# Sequence changes in a 68-residue minibinder against the endopeptidase CwlK

## Target and site

The target is the peptidoglycan L-alanyl-D-glutamate endopeptidase CwlK from *Salinicoccus*, an enzyme that cuts the peptide part of the bacterial cell wall. The sequence used may be one domain of the full protein.

Target sequence: MKHSLKRFSGIMIGLSLLFAAAFTYGNKAEASESSDSVYYGLHPDVVEKAELVKQIAANEGILIRYTDGYRSFDSQDAIFEQGRTSPGPVVTNARSGQSYHNFGLAIDFVLTDAYGNAQWSLERDANGNGVPDWEDVGNIAKSVGFTWGGDWEAFVDMPHLQLDYGMSLADLQYWHSQGYYQFAD

The binder is a small helical protein of 68 residues.

Starting binder sequence: MTKEEFLEIYLELAEENGIEATNYLYVYYGQIYFDLFEDGELTDEETIENLKSMFESFDDSESFSLFD

The site on the target combines greasy and polar patches. I11, M12 and L15 lie on a helix, and the loop from S16 to Y25 follows them. The loop from P89 to A94, the stretch from W120 to E123 and the segment from F155 to P159 supply further contacts. R71, H101 and H160 lie close to the acidic residues D68, D108 and D157. The starting binder meets this surface mainly through its second helix and its C-terminal loop.

Structures and binding effects alike are computed, not measured, and may be wrong. Each mutant below carries two replacements and is compared with the working design, the best sequence so far.

## E62->L and F67->E

The predicted outcome of E62->L with F67->E is a loss of binding to the target. Both residues sit in the binder's C-terminal loop. Position 62 only grazes the target's W120, before and after. F67 packs on the target's R71, I79 and V91, and its backbone hydrogen-bonds T92; E67 instead forms a salt bridge with R71 and a hydrogen bond to S99. The binder's D68 loses its own salt bridge with R71, so the new charge may largely replace an existing one while the aromatic packing disappears. The working design is unchanged.

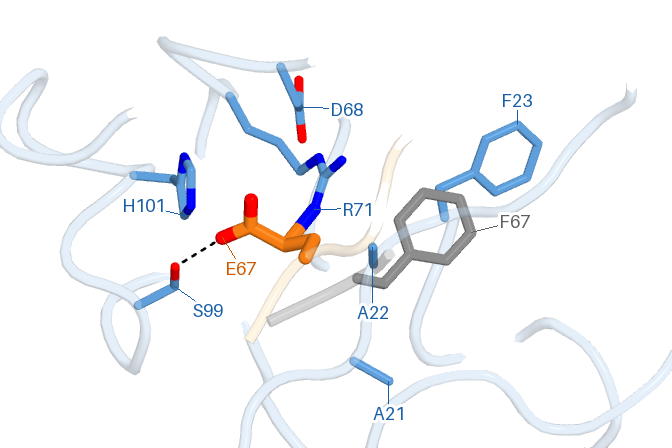
Close-up of F67->E, with the old side chain in gray, the new one in orange and target residues in blue, among them R71, S99 and H101. Here and below, any dashes link polar atoms that lie close in one sampled model; the text follows the consensus of the predictions, so the two can differ.

## Y24->E and Y29->F

Against the target, Y24->E with Y29->F makes for a much worse binder, according to the prediction. Both residues lie on the binder's second helix. Y24 packs on the target's W120, L122, M158 and P159, its backbone pairs with that of W120, and its side chain hydrogen-bonds the backbone of M158. Y29 packs on V91. The model finds no placement of this mutant that it can trust, so no new contacts can be described. A charged glutamate probably suits Y24's largely hydrophobic surroundings poorly, but the pair does not separate the two effects. The working design stays in place.

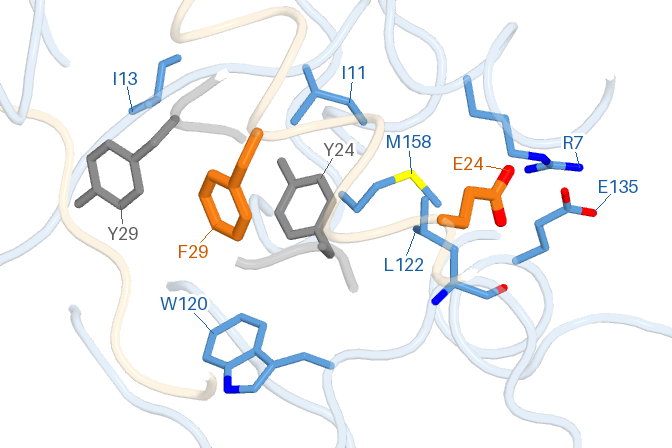
Close-up of Y24->E and Y29->F, the mutant laid onto the earlier design's pose, with target residues including W120, L122 and M158.

## L7->N and I32->D

With the working design as the baseline, L7->N with I32->D is predicted to lower affinity for the target by a large margin. L7, on the binder's first helix, has no lasting contact with the target. I32, on the second helix, packs on the target's F155. Again the computed pose is too uncertain to read. An aspartate facing F155 would put a charge against an aromatic ring, a plausible cause of the loss, although L7->N is not tested apart from it. Neither replacement is kept.

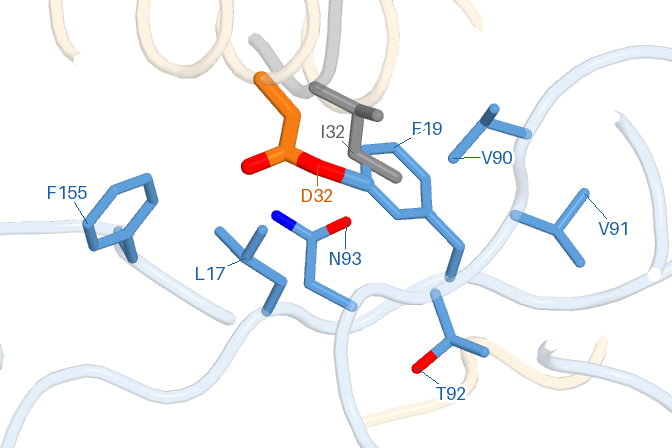
Close-up of I32->D, with target residues including V90, T92 and F155.

## Y24->R and D68->N

With Y24->R and D68->N in place, the binder appears, in the prediction, to underperform the working design. R24 keeps the backbone pairing with the target's W120 and still packs on W120 and L122, but it loses M158 and P159. At the binder's C-terminus, D68 has a salt bridge with R71 and hydrogen bonds to H101 and H160. N68 gives these up, keeps its backbone bond to S99, and hydrogen-bonds the target's D157. The pose also shifts, costing the binder's E20 and T22 their contacts with S121 and L122. Arginine may be a poor stand-in for the tyrosine ring, but the share of each replacement is unresolved. The earlier sequence remains the baseline.

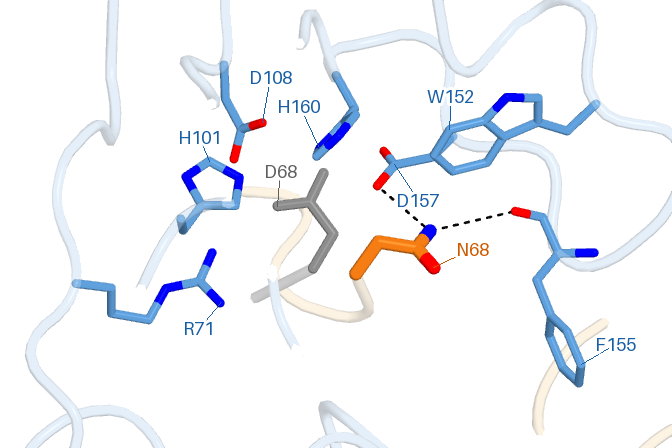
Close-up of D68->N, with target residues including R71, H101, D157 and H160.

## Q31->I and F64->S

Curator note: with Q31->I and F64->S in place, the binder plausibly binds the target about the same, as far as the prediction can tell. Q31, on the second helix, packs on the target's F155, and I31 does too. F64, in the C-terminal loop, packs on W120; S64 leaves it and has only slight contact with A20 and T67. In the shifted pose E20 and T22 lose their contacts with S121 and L122, while the binder's Y33 and N50 gain hydrogen bonds to the backbone of V90. These gains and losses may roughly cancel. The pair is not carried forward.

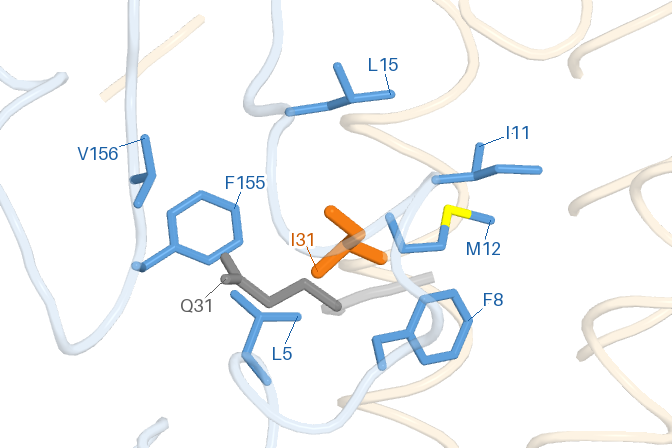
Close-up of Q31->I, with target residues including L15, F155 and V156.

## Y28->Q and F67->K

The predicted outcome of Y28->Q with F67->K is a loss of binding to the target. Y28, on the second helix, packs on the target's F155; Q28 hydrogen-bonds D157 instead. K67 keeps the backbone bond to T92 and gains a salt bridge with D157, but gives up F67's packing on R71, I79 and V91. The binder's Q31 and I32 also come away from F155. The new polar contacts apparently do not repay the lost aromatic packing. The working design carries on as before.

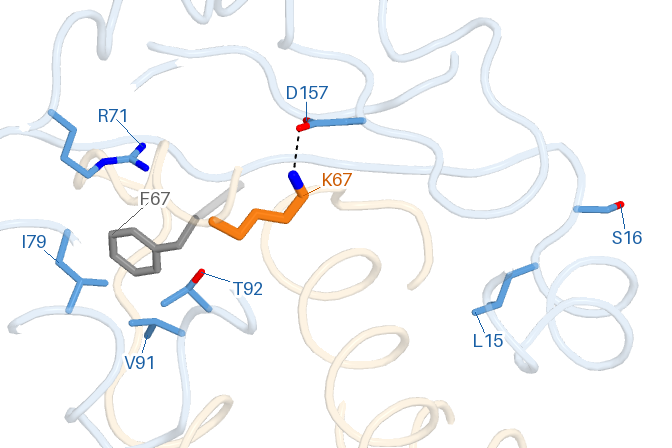
Close-up of F67->K, with target residues including R71, V91, T92 and D157.

## Y10->L and E41->I

Against the target, Y10->L with E41->I makes for an essentially unchanged binder, by prediction. Position 10, on the first helix, has no lasting target contact with either side chain. E41, in a loop, lightly touches the target's R84, and I41 loses even that. The pose shifts: E20 and T22 lose contacts with S121 and L122, while Q31 reaches V156 and Y33 hydrogen-bonds the backbone of V90. Since neither position holds much of the interface, there is probably little for these replacements to disturb. The mutant is set aside.

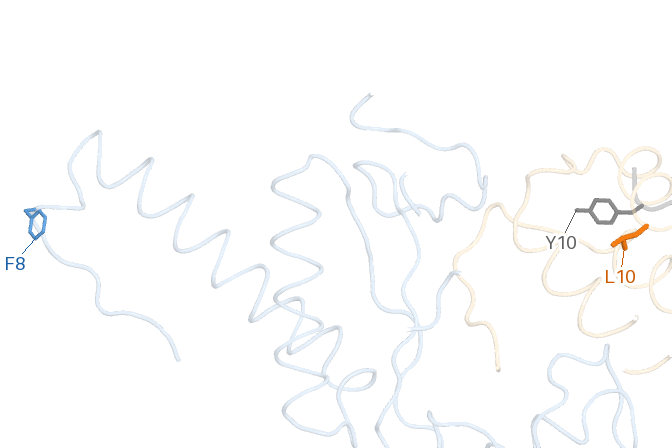
Close-up of Y10->L, with the target's F8 drawn.

## Q31->M and L66->K

With the working design as the baseline, Q31->M with L66->K is predicted to lower affinity for the target. M31 leaves the target's F155 and packs on L15, L18 and F19. L66, in the C-terminal loop, packs on W120 and P159, whereas K66 has no lasting contact. Elsewhere, Y33 and N50 gain contacts with V90, but the binder's D68 loses its hydrogen bonds to S99 and H101. Exchanging a greasy leucine for a charged lysine beside W120 and P159 is a likely cost, though the pair leaves M31's part open. The baseline does not move.

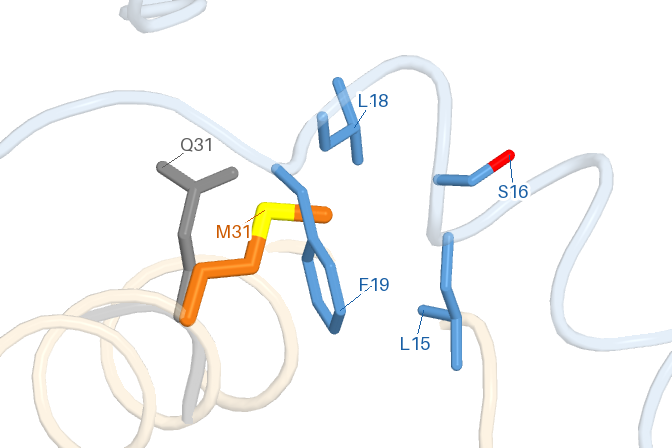
Close-up of Q31->M, the old binder laid onto the new pose, with target residues L15, S16, L18 and F19.

## N50->Q and M54->L

With N50->Q and M54->L in place, the binder appears, in the prediction, to outbind the working design. Both positions lie on the third helix and have no lasting target contact before or after. The pose shifts, and the listed changes are losses: D60's backbone bond to the target's W120, S63's bond to R65 and L66's packing on P159. The contacts therefore do not explain the gain, and neither replacement can be singled out. Both are kept, and this mutant becomes the new working design.

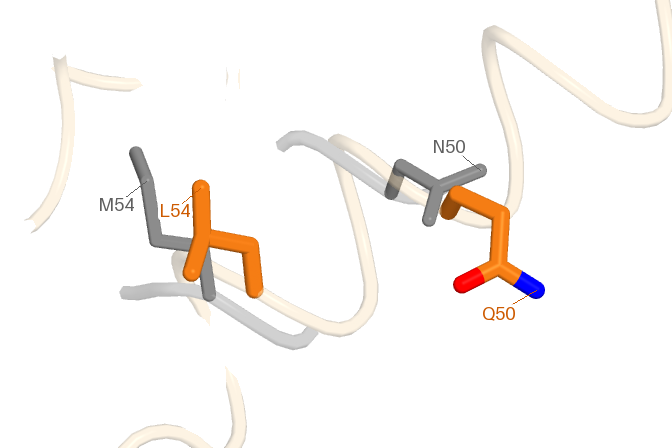
Close-up of N50->Q and M54->L, with no target residue close enough to be drawn.

## Y28->H and F67->L

Curator note: with Y28->H and F67->L in place, the binder plausibly binds the target worse, again as a prediction. In the new working design Y28 packs on the target's F155 and its side chain hydrogen-bonds the backbone of V91. H28 keeps the packing but loses that bond. F67 packs on A22, Y25, I79 and V91, and L67 holds none of these contacts. The smaller leucine probably cannot fill the place of the phenylalanine ring, although the histidine may contribute to the loss. Both positions revert.

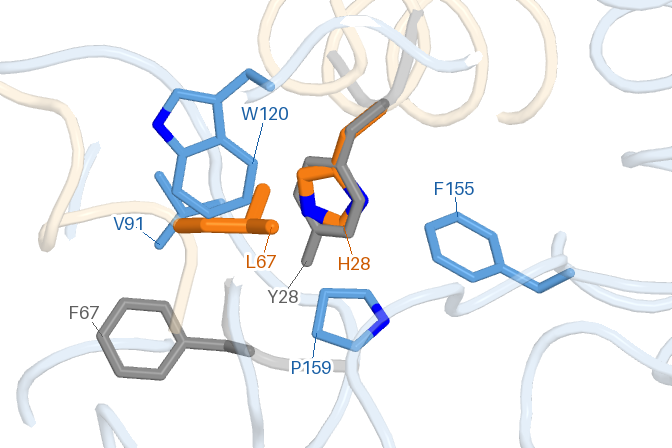
Close-up of F67->L and Y28->H, the old binder laid onto the new pose, with target residues V91, W120, F155 and P159.

## N23->P and F64->V

The predicted outcome of N23->P with F64->V is a severe loss of binding to the target. N23 sits in the loop just before the second helix and has slight contact with the target's W120 and S121; F64 touches W120 just as lightly. The mutant has no trustworthy computed pose. So few contacts are at stake that their loss alone hardly accounts for the result. Proline's rigid backbone may disturb the entry to the helix, but this remains untested on its own. The working design is retained.

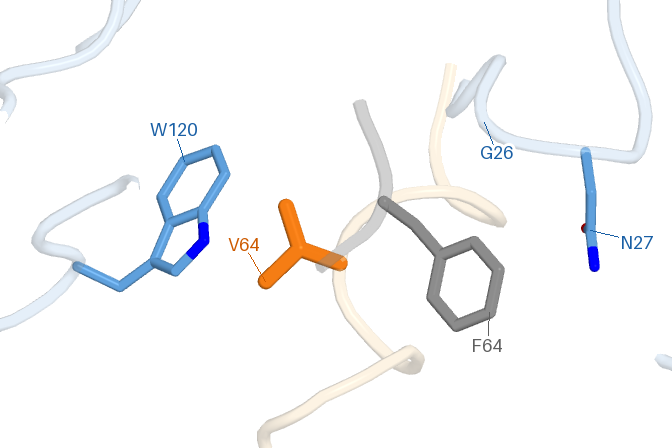
Close-up of F64->V, the mutant laid onto the earlier design's pose, with target residues G26, N27 and W120.

## Y28->I and D68->H

Against the target, Y28->I with D68->H makes for a far worse binder, the prediction suggests. I28 gives up both the packing on the target's F155 and the hydrogen bond to V91, and packs on F19. H68 keeps a backbone bond to R71, adds one to S99 and hydrogen-bonds D157, but loses H101. The pose shifts, and the binder's Y24 and Q31 lose their bonds to the backbone of V156. Isoleucine has neither tyrosine's ring nor its hydroxyl, which may explain part of the damage. Nothing from this mutant is retained.

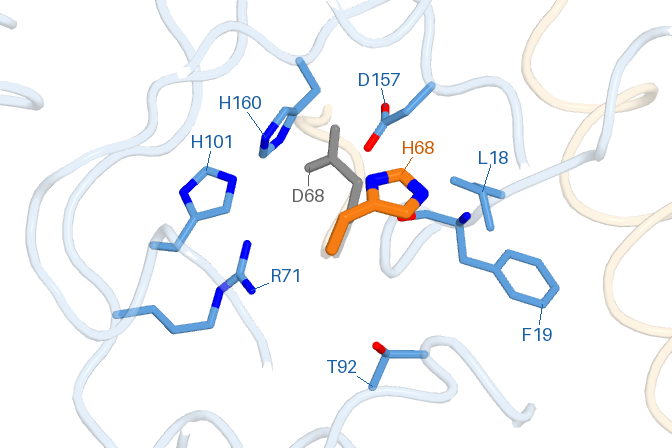
Close-up of D68->H, with target residues including R71, H101, D157 and H160.

## D35->W and F67->V

With the working design as the baseline, D35->W with F67->V is predicted to lower affinity for the target drastically. D35, on the second helix, only brushes the target's N93 and F155. F67 packs on A22, Y25, I79 and V91. No reliable pose emerges, so the fate of these contacts is unknown. Valine is probably too small to replace the phenylalanine ring, while the effect of a bulky tryptophan at position 35 cannot be separated. The sequence goes back to D35 and F67.

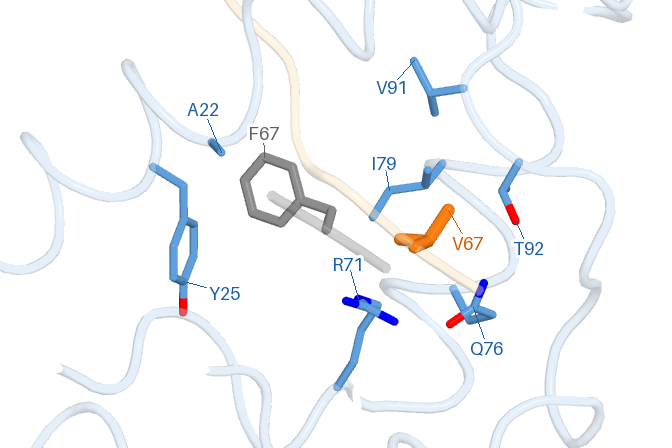
Close-up of F67->V, with target residues including A22, Y25, I79 and V91.

## D35->Q and D68->N

With D35->Q and D68->N in place, the binder appears, in the prediction, to outbind the working design. Q35 hydrogen-bonds the target's N93 and packs on F155, where D35 had only slight contact. D68 hydrogen-bonds H101 but also lies near three acids of the target, D68, D108 and D157. N68 keeps only light contacts there. Removing a negative charge from this acidic cluster may outweigh the lost bond, but the new contacts of Q35 could equally be responsible. Both replacements are carried forward in a new working design.

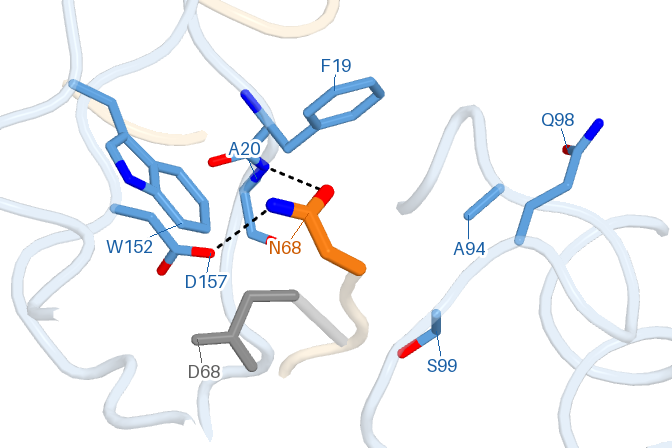
Close-up of D68->N, the old binder laid onto the new pose, with target residues including A94, S99, W152 and D157.

## I32->F and F67->K

Curator note: with I32->F and F67->K in place, the binder plausibly binds the target far worse, in the model's estimate. I32 now packs on the target's V90, T92 and F155; F32 keeps all three and adds V91 and N93. The backbone of F67 hydrogen-bonds R71, Q76 and T92, and K67 loses these bonds while packing on V91. Y28 and Q35 also lose their bonds to V91 and N93. The larger ring at position 32 may crowd these neighbours, though the lysine changes the interface at the same time. The working design keeps I32 and F67.

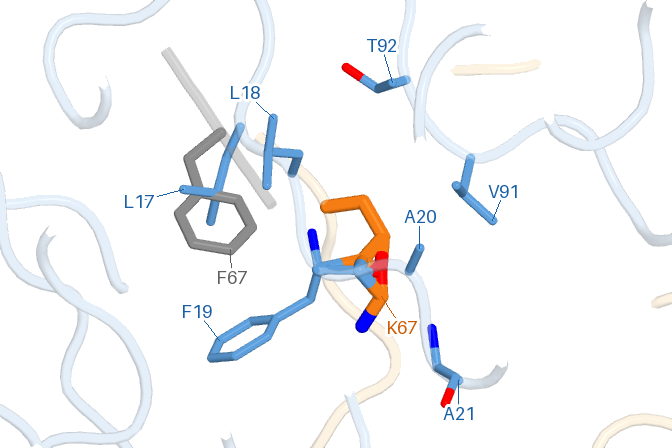
Close-up of F67->K, the old binder laid onto the new pose, with target residues including F19, V91 and T92.

## T22->D and I32->F

The predicted outcome of T22->D with I32->F is a loss of binding to the target. T22, in the loop before the second helix, pairs with the backbone of the target's L122 and hydrogen-bonds E123. D22 keeps the pairing and gains bonds around S121 to E123, but brings its negative charge close to that of E123. F32 again adds V91 and N93, and again Y28 and Q35 lose their bonds to V91 and N93. Repulsion at E123 may add to the cost, but the two effects stay entangled. Neither replacement is adopted.

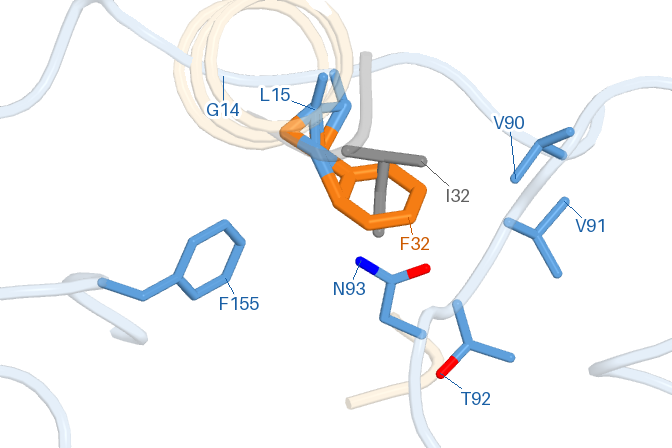
Close-up of I32->F, with target residues including V90, V91, T92, N93 and F155.

## The final design

The best design overall is the mutant that adds D35->Q and D68->N to N50->Q and M54->L. It is predicted to bind far better than the starting sequence, and its modelled interface is confident.

Final binder sequence: MTKEEFLEIYLELAEENGIEATNYLYVYYGQIYFQLFEDGELTDEETIEQLKSLFESFDDSESFSLFN

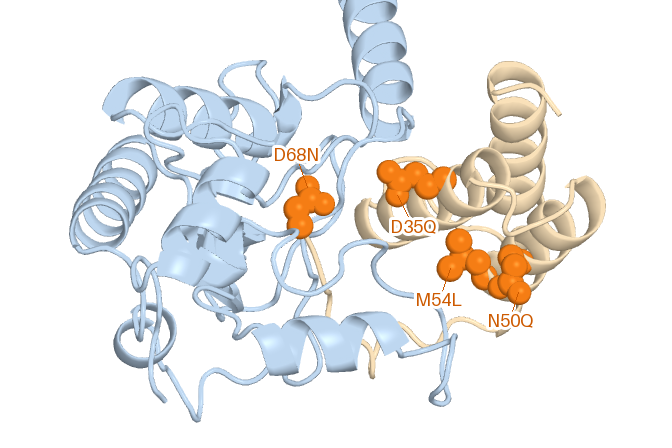
The whole final complex, with the target in pale blue, the binder in pale orange and the side chains that differ from the start as orange spheres.

## What this target wants from a binder

The predictions favor a second helix that presents aromatic and aliphatic side chains to the target. Tyrosine at position 24 serves the patch formed by W120, L122, M158 and P159; glutamate and arginine both appear in weaker mutants. Tyrosine at position 28 combines packing on F155 with a bond to the backbone of V91, and glutamine, histidine and isoleucine all accompany losses. Position 32 favors isoleucine against V90, T92 and F155: the mutants with a charged aspartate or a larger phenylalanine there all fare worse. At position 35 a medium-sized polar glutamine, able to reach N93, looks promising.

In the C-terminal loop, phenylalanine at position 67 is the safest choice, since every mutant with glutamate, lysine, leucine or valine there loses predicted affinity. Leucine at position 66 also looks preferable to lysine. At position 68, asparagine appears in one weaker and one stronger mutant, so relief from the target's nearby acids is a reasonable hope, not a settled rule. Near E123, threonine at position 22 seems a better choice than aspartate.

Other positions are more forgiving. Isoleucine at position 31 and serine at position 64 are tolerated together, as are changes at positions 10 and 41. Positions 50 and 54 show that a predicted gain can come from residues that never touch the target. What the predictions advise against is placing charge on the greasy face of the second helix, adding acids beside the target's own, and shrinking the aromatic side chains that hold the interface. Because every mutant carries two replacements, these preferences remain provisional until each change is tested alone.